# Tuning a nanobody against a Copia-like N-terminal domain

The target is a retrotransposon Copia-like N-terminal domain-containing protein from Mesangiospermae, possibly just one domain of it.

Target sequence: MAMSGAKFEVVKFNGEGNFGLWQTRVKDLLAQQGILKALQSTKPASMEDEDWEELQQRATGTIRLCLADDIMYHVMDLTSPREIWSKLESQFMS

Starting nanobody, numbered sequentially along the chain: QVQLQESGGGLVQAGGSLRLSCTTSGLYSEFSIFSWFRQAPGEEREFVGAISRRTGRTDYADSVKGRFTISRDNAKNTFYLQMNSLKTEDTAVYYCAAERRRRGDPGKWITYWGQGTQVTVSS

Modelled complex:
């Protein structure tokens, strides 16, 4: 049985507070997971399509876990981490 | 002018079902996401679920998954919340909402809200 709270606590952005700080923390999380590359606009030429798709899905999942429900639904149609990231930037960066 | 209007609220016994409707009067084809929220007395408004107009993809709060279903009828400019297996905890004012992309800044959105409809679930 997993211990309560430790690995499943995520910083959830609710539309208030410091968006830039939230972004930094999510990037650090993606880096710790080894999937920060998922935020690139295009697949690296040396990467197989299947591996890129898996990376995309993992990063999308991580980003969604860092969003409160009333923010997450605005990006529910987006399956690319880059697209999700860019839409949030457009909404919350001044 | 854009208006959203909920209908279908009312009193129902626990275990029962209700179907809420939200009709829009303008901009329907410009909306990207339709959503439902609810607010119980003394609580903050909470997300219930959403549906994409373009793709039909849905998302639901954990508290309603498997019991509530959102759908849309583009021909009637209407979207719906089908609520099954209702619990007393589902008692709230239910609000529909729709969003579109802000002109001049396509990453930003504008949300339009309905007036709310009361759903009361009795034991």
């Amino acid at each position: 049985m997993a211990m309560s709270g430790a690995k499943f606590e995520v910083v959830k952005f609710n539309g208030e507070g410091n968006f830039g700080l939230w972004q930094t923390r999510v990037k650090d999380l993606l880096a710790q997971q080894g999937i920060l590359k998922a935020l690139q606009s295009t697949k690296p030429a040396s990467m197989e399509d299947e591996d890129w798709e898996e990376l995309q899905q993992r990063a999308t999942g991580t980003i969604r876990l860092c969003l409160a429900d009333d923010i997450m639904y605005h990006v529910m149609d987006l399956t690319s981490p880059r697209e999700i990231w860019s839409k949030l930037e457009s909404q919350f960066m001044s | 002018q854009v208006q959203l209007q909920e209908s279908g609220g009312g009193l129902v016994q626990a275990g029962g079902s209700l179907r809420l409707s939200c009709t829009t009067s303008g901009l329907y084809s410009e909306f990207s996401i339709f959503s439902w929220f609810r607010q119980a007395p003394g609580e903050e408004r909470e997300f219930v679920g959403a549906i994409s107009r373009r793709t039909g993809r849905t998302d639901y709060a954990d508290s309603v998954k498997g019991r509530f279903t959102i759908s849309r009828d583009n021909a009637k400019n209407t979207f719906y919340l089908q609520m099954n297996s209702l619990k007393t905890e589902d008692t709230a004012v239910y609000y529909c909402a729709a969003e579109r992309r802000r002109r001049g800044d396509p990453g930003k959105w504008i949300t339009y809200w309905g007036q709310g409809t009361q759903v009361t679930v009795s034991s």

All structures and binding effects here are computer predictions, not lab measurements.

## Mutant 1: Arg54Tyr/Lys108His

When introduced into the starting binder, Arg54Tyr/Lys108His is predicted to impair binding severely. In CDR2, Arg54 only grazes the target's Asp77, while Lys108 in CDR3 rests against the target's Ser90. With rings replacing these flexible, positive side chains, no reliable complex emerges. Such modest contacts don't explain so large a loss, and either substitution could be responsible.

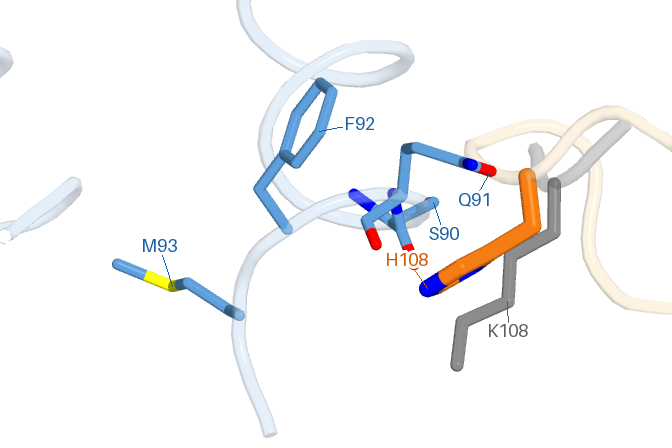
Lys108His overlaid on the earlier pose near target Ser90, Gln91, Phe92 and Met93, with the old side chain gray, the new one orange and target residues blue. Dashes in these pictures mark polar contacts in a single prediction; a bond that most other predictions lack is treated as absent in the text.

## Mutant 2: Arg101Ser/Arg102Ser

Arg101Ser/Arg102Ser is classed as affinity-enhancing in the predictions. Neither CDR3 arginine has a steady contact with the target. Afterward, Ser101 still has none, and Ser102 just brushes the target's Lys87. Contacts say little here, but shedding bulk and positive charge near a lysine may help the loop settle. The double mutant becomes the incumbent, the best design so far.

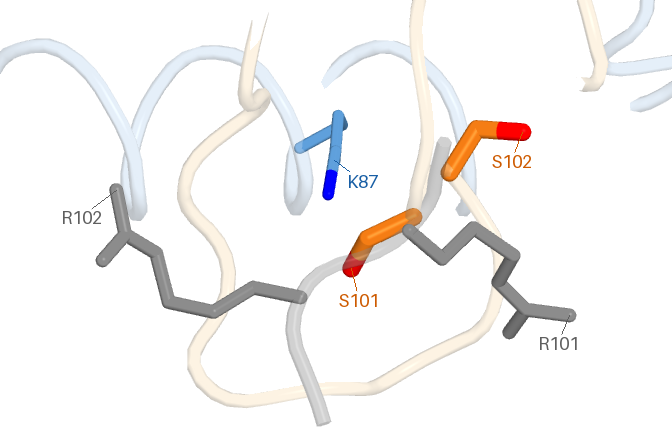
Arg101Ser and Arg102Ser near target Lys87, with the old binder overlaid on the new pose.

## Mutant 3: Ile33Phe/Thr55Asn/Trp109Gln

Computed binding for Ile33Phe/Thr55Asn/Trp109Gln falls far below the incumbent's, with no convincing pose. Ile33 in CDR1 sits against the target's Tyr73, His74 and Met76, and Thr55 in CDR2 lightly touches its Asp77. Trp109 in CDR3 lies against target His74, Lys87, Gln91 and Phe92, hydrogen bonding to His74 and, through its backbone, to Gln91. Glutamine cannot replace that broad aromatic face, which makes it a likely culprit, though the three changes aren't separated.

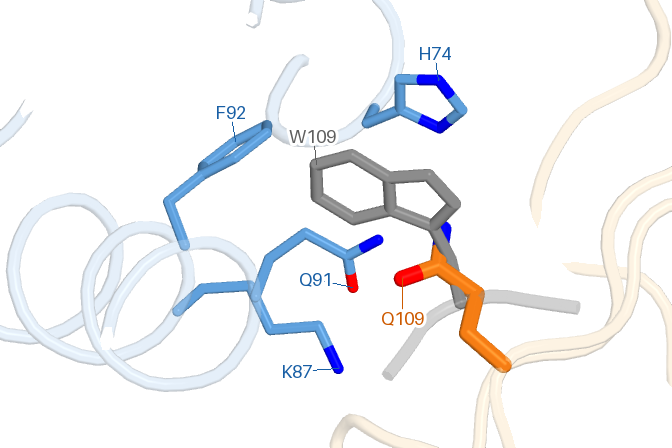
Trp109Gln overlaid on the earlier pose, among target His74, Lys87, Gln91 and Phe92.

## Mutant 4: Ile33Phe/Ala50Lys/Gly107Phe

In two words, the prediction for Ile33Phe/Ala50Lys/Gly107Phe is much worse. Ile33 and CDR2's Ala50 both nestle against the target's Tyr73, while Gly107 in CDR3 skims its Ser90 and Gln91. All three substitutions add bulk, and one puts a charge beside an aromatic contact. Crowding is plausible, but there is no dependable pose to show where.

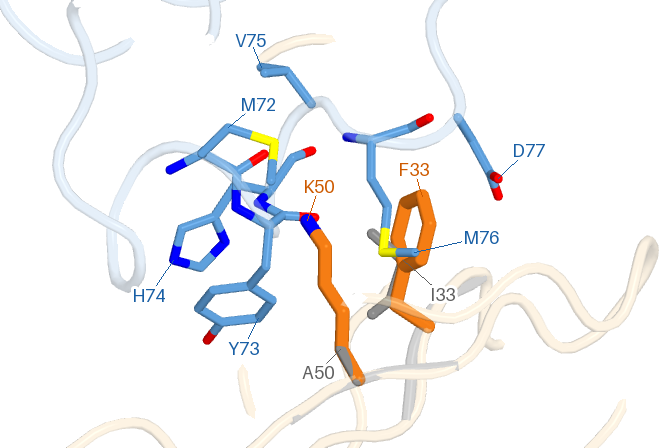
Ile33Phe and Ala50Lys overlaid on the earlier pose, beside target Met72 through Asp77.

## Mutant 5: Ser52His

Modelling Ser52His suggests far poorer binding. In the incumbent, this CDR2 serine hydrogen bonds to the target's Asp77, and with histidine the binder finds no clear placement. This time a single substitution is responsible. Histidine can donate a hydrogen bond too, so its ring may simply be too large for a spot that suits a small hydroxyl.

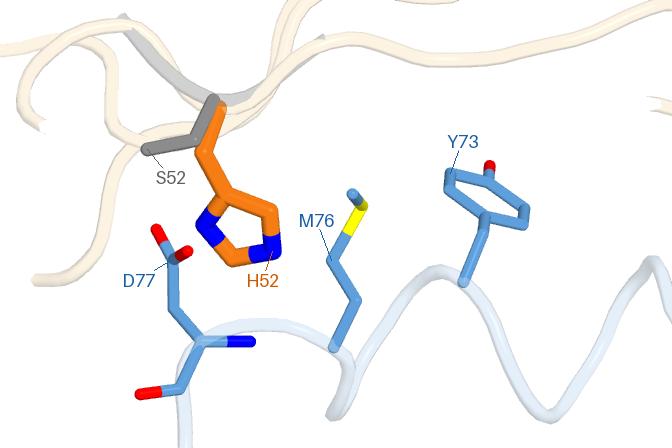
Ser52His overlaid on the earlier pose, near target Tyr73, Met76 and Asp77.

## Mutant 6: Ser101Trp

With Ser101Trp, the binder is expected to bind much less tightly, and it loses any well-defined pose. Ser101 has no steady target contact, so a lost interaction isn't the explanation. Tryptophan may instead distort CDR3 or obstruct its approach. Even a position without contacts can have a size limit.

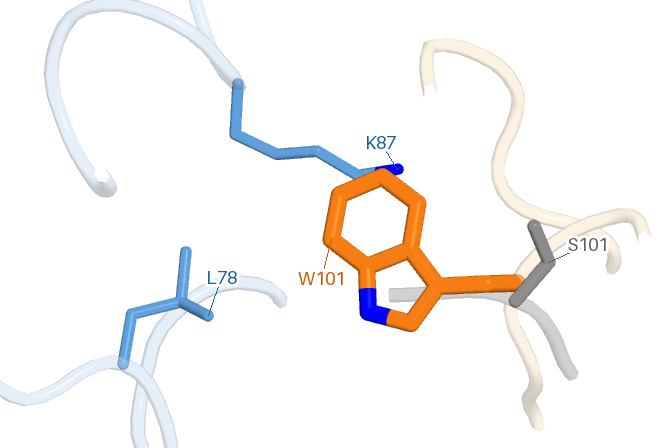
Ser101Trp overlaid on the earlier pose, near target Leu78 and Lys87.

## Mutant 7: Ser101Gly

Introducing Ser101Gly has essentially no effect on predicted binding. Neither serine nor glycine makes lasting contact with the target. Taken with the tryptophan result, this suggests that smallness matters more than the hydroxyl at this stage. The incumbent keeps Ser101.

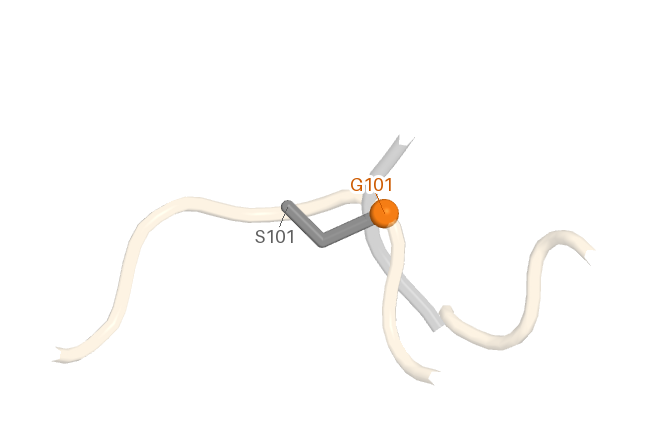
Ser101Gly, with no target residue close enough to be drawn.

## Mutant 8: Ser52Lys/Ser102Lys

The predictions class Ser52Lys/Ser102Lys as strongly affinity-reducing. Lysine might seem a natural partner for the target's Asp77, but it is much longer than the hydrogen-bonding Ser52 it replaces. The second lysine returns positive charge to where Ser102 brushes the target's Lys87. No credible complex results, and overcrowding, repulsion or both could be at work.

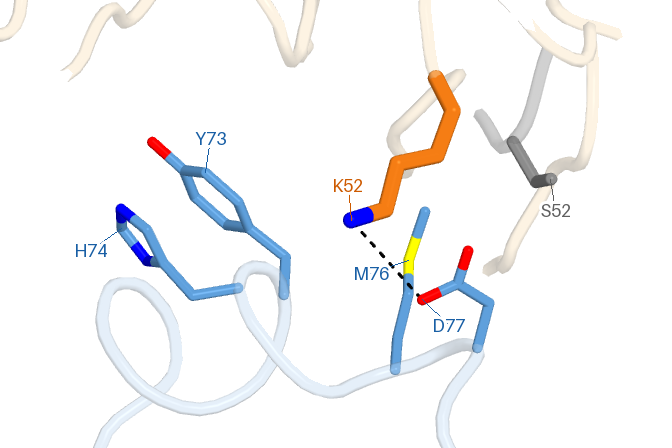
Ser52Lys with target Tyr73, His74, Met76 and Asp77.

## Mutant 9: Ile33Val/Ser52Arg

Ile33Val/Ser52Arg lands far below the incumbent in predicted binding, again without a settled pose. Valine trims the side chain that meets the target's Tyr73, His74 and Met76, while arginine replaces the serine bonded to its Asp77. The valine may contribute, but histidine, lysine and arginine at binder position 52 now all point toward a lack of room.

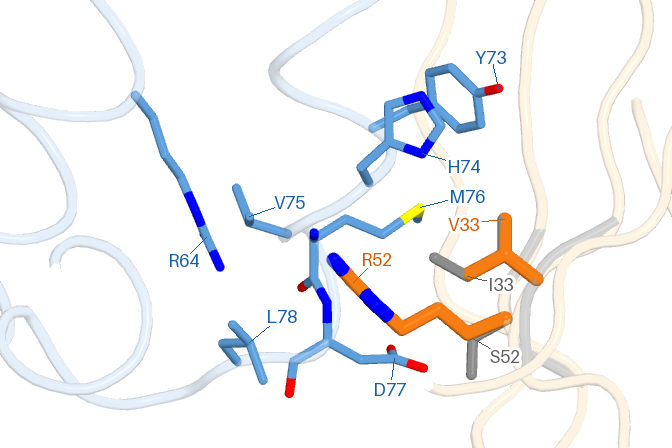
Ser52Arg and Ile33Val overlaid on the earlier pose, near target Arg64 and Tyr73 through Leu78.

## Mutant 10: Arg57Leu/Gly107Ala

Summed up in a word, the forecast for Arg57Leu/Gly107Ala is worse. Arg57 in CDR2 lies near the target's Arg64, so removing its charge looks attractive. Yet the binder adopts a different pose, with Leu57 against the target's Ala45 and Ala107 lacking glycine's light touch on target Ser90 and Gln91. Any relief from repulsion apparently fails to make up for the rearrangement.

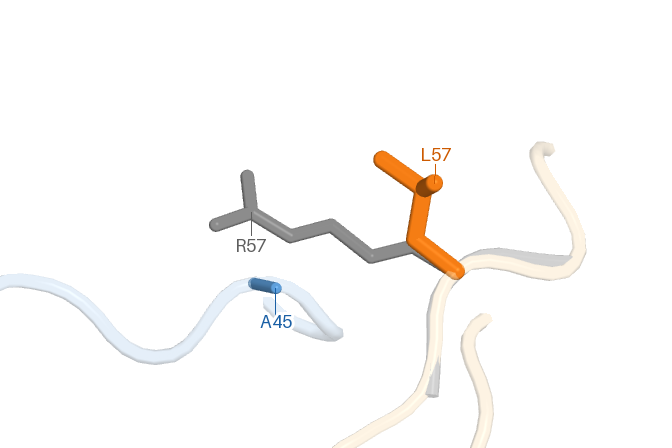
Arg57Leu beside target Ala45, with the old binder overlaid on the new pose.

## Mutant 11: Gly107Thr

The calculations for Gly107Thr suggest roughly unchanged binding. Where glycine skims the surface, threonine hydrogen bonds to the target's Ser90. That serine also gains a hydrogen bond from binder Asp105 and contact with binder Lys108. Exposed hydrogen bonds often just replace bonds to water, which may be why these bring no clear gain. Gly107 stays.

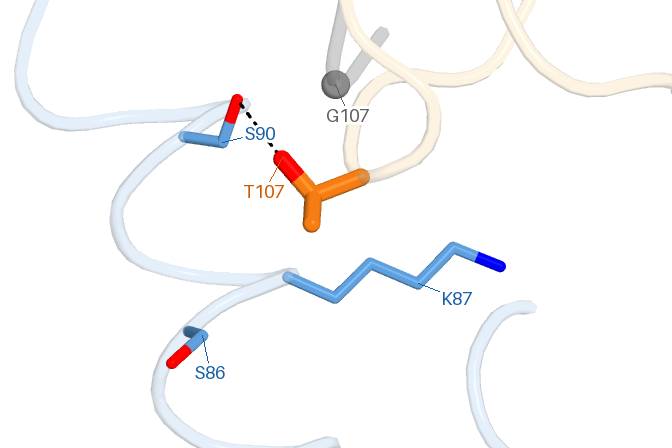
Gly107Thr with target Ser86, Lys87 and Ser90.

## Mutant 12: Ser32Glu/Ala50Ile

With Ser32Glu/Ala50Ile, the binder is expected to bind less tightly. CDR1's Ser32 has no steady contact, whereas Glu32 forms a salt bridge with the target's Lys87. Ile50 meets the target's Tyr73 just as alanine does.

However, the pose shifts. Binder Arg54 and Thr55 gain contacts with target Asp77, and binder Asp59 hydrogen bonds to Tyr73. Meanwhile, framework residues Phe37 and Phe47 both lose Tyr73, and Phe47 also leaves target Asp69. The aromatic packing seems to be worth more than the new contacts.

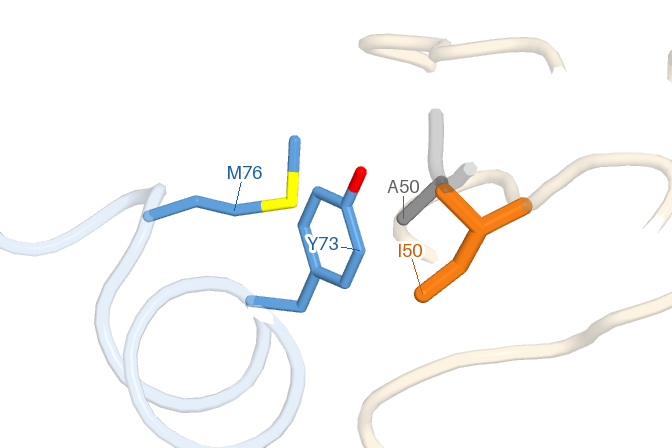
Ala50Ile with target Tyr73 and Met76.

## Mutant 13: Ser102Thr

Placed in the incumbent, Ser102Thr improves predicted binding. Threonine actually gives up serine's faint contact with the target's Lys87, and the gains appear nearby. Binder Ser101 now hydrogen bonds to Lys87, and binder Pro106 settles against target Ser86 and Lys87. The branched side chain may favor a loop shape that presents its neighbors better. This mutant is the new incumbent.

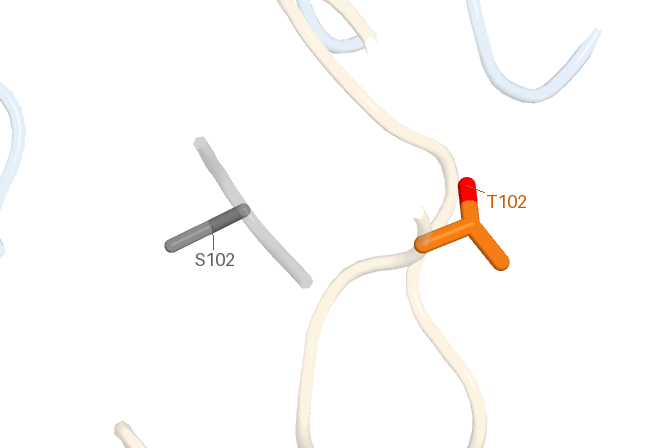
Ser102Thr, with the old binder overlaid on the new pose and no target residue close enough to be drawn.

## Mutant 14: Ala50Leu/Trp109Phe

Ala50Leu/Trp109Phe falls in the strongly affinity-reducing class by prediction, with no trustworthy pose. Leucine enlarges a small side chain lying against the target's Tyr73. Phenylalanine keeps position 109 aromatic, but it offers less surface to target His74, Lys87, Gln91 and Phe92, and lacks the ring NH for a hydrogen bond to His74. Either change could account for the loss.

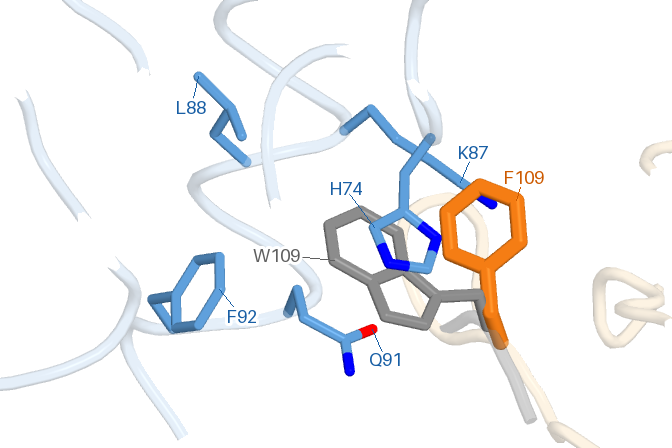
Trp109Phe overlaid on the earlier pose, among target His74, Lys87, Leu88, Gln91 and Phe92.

## Mutant 15: Thr58Asn/Pro106Thr/Lys108Ser

Predicted binding puts Thr58Asn/Pro106Thr/Lys108Ser about level with the incumbent. Asn58 in CDR2 grazes the target's Met76 as threonine does, and Ser108 preserves lysine's contacts with target Ser90 and Gln91. Thr106 trades proline's packing on target Ser86, Lys87 and Ser90 for Glu83, keeping a backbone hydrogen bond to Ser90. Binder Asp105 gains a backbone bond to Lys87, while Gly107 loses one to Ser90. The exchanges appear to cancel, and none of the substitutions is kept.

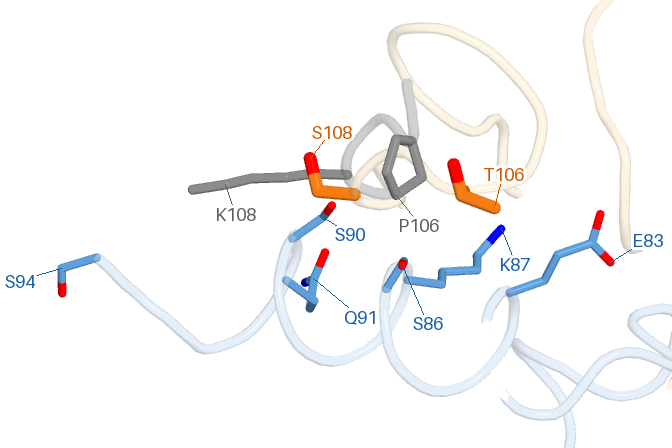
Pro106Thr and Lys108Ser with target Glu83, Ser86, Lys87, Ser90, Gln91 and Ser94.

## Mutant 16: Ile51His/Thr102Ser/Asp105Asn

The prediction for Ile51His/Thr102Ser/Asp105Asn, in a word, is better. None of the three old residues has a steady target contact. Now His51 in CDR2 brushes the target's Met76, and Asn105 in CDR3 makes a backbone hydrogen bond to its Lys87. Ser102 hydrogen bonds to the backbone of target His74, uses its own backbone to bond to Asp77, and tucks against Leu78 and Lys87.

Elsewhere, binder Ala50 and Ser52 gain packing on target Met76, and Ile33 on Asp77. Binder Ser52 and Thr55 lose their hydrogen bonds to Asp77, and Phe47 leaves target Asp70. Serine did far less at position 102 earlier, so its new role probably depends on the accompanying changes. All three pass into the new incumbent.

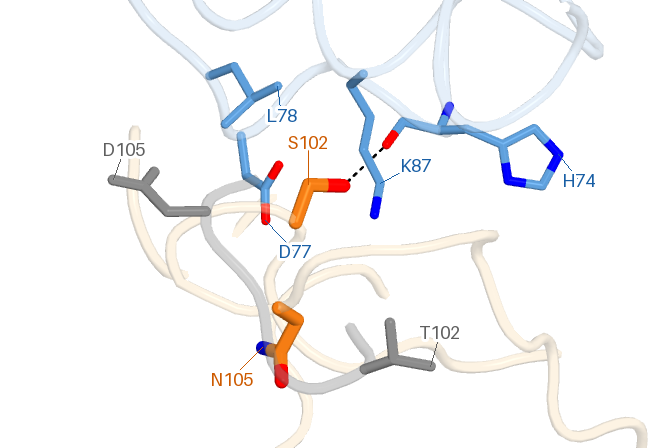
Thr102Ser and Asp105Asn near target His74, Asp77, Leu78 and Lys87, with the old binder overlaid on the new pose.

## Mutant 17: Thr55Val

Modelling Thr55Val suggests binding stays about the same. Threonine and valine are similar in shape, and both rest against the target's Asp77. With the hydroxyl no longer hydrogen bonding there, exchanging it for a methyl seems to cost little. The incumbent retains Thr55.

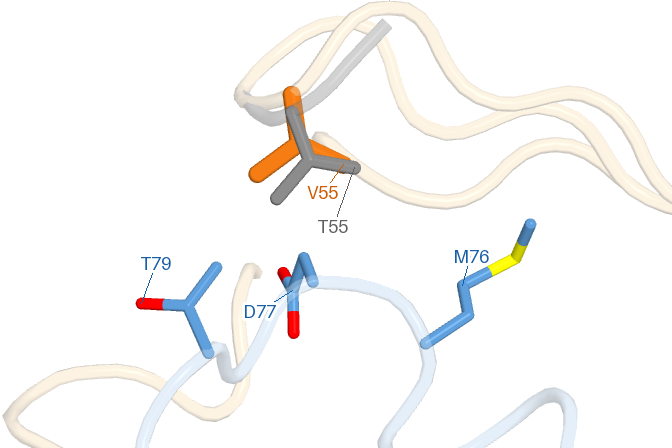
Thr55Val with target Met76, Asp77 and Thr79.

## What this target wants from a binder

The best design overall is mutant 16, which differs from the start by Ile51His/Arg101Ser/Arg102Ser/Asp105Asn. It is predicted to bind far better than the starting nanobody, with a confidently modelled interface.

Final sequence: QVQLQESGGGLVQAGGSLRLSCTTSGLYSEFSIFSWFRQAPGEEREFVGAHSRRTGRTDYADSVKGRFTISRDNAKNTFYLQMNSLKTEDTAVYYCAAERSSRGNPGKWITYWGQGTQVTVSS

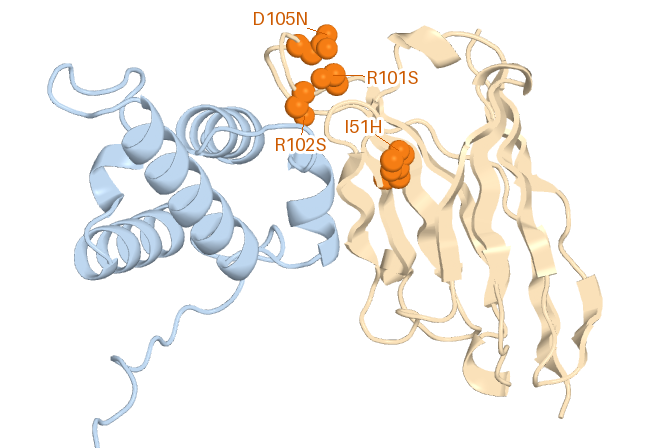
The final complex, with the target pale blue, the binder pale orange and side chains that differ from the start shown as orange spheres.

The predictions favor close packing around the target's Tyr73, His74 and Met76. Binder Ile33, Ser35, Phe37, Phe47 and Ala50 surround Tyr73, while Glu99 hydrogen bonds to Tyr73 and His74. Binder Trp109 links His74 to the target's Lys87, Leu88, Gln91 and Phe92. Medium hydrophobic bulk at 33, a small side chain at 50 and tryptophan at 109 look safest, although these positions were only changed alongside others.

Around the target's Asp77, the predictions favor small residues, with serine at binder positions 52, 101 and 102. Position 55 takes threonine or valine. Binder Arg54 hydrogen bonds to Asp77's backbone, and Arg103 forms a salt bridge with target Glu83. Binder positions 105 to 108 work largely through backbone contacts and tolerate several small polar side chains.

The main things to avoid are bulk at binder positions 52 and 101, long positive side chains at 101 and 102, and shifts that pull the framework phenylalanines off the target's Tyr73. In these predictions, a new salt bridge or a removed charge repulsion is no guarantee of improvement when the pose moves with it.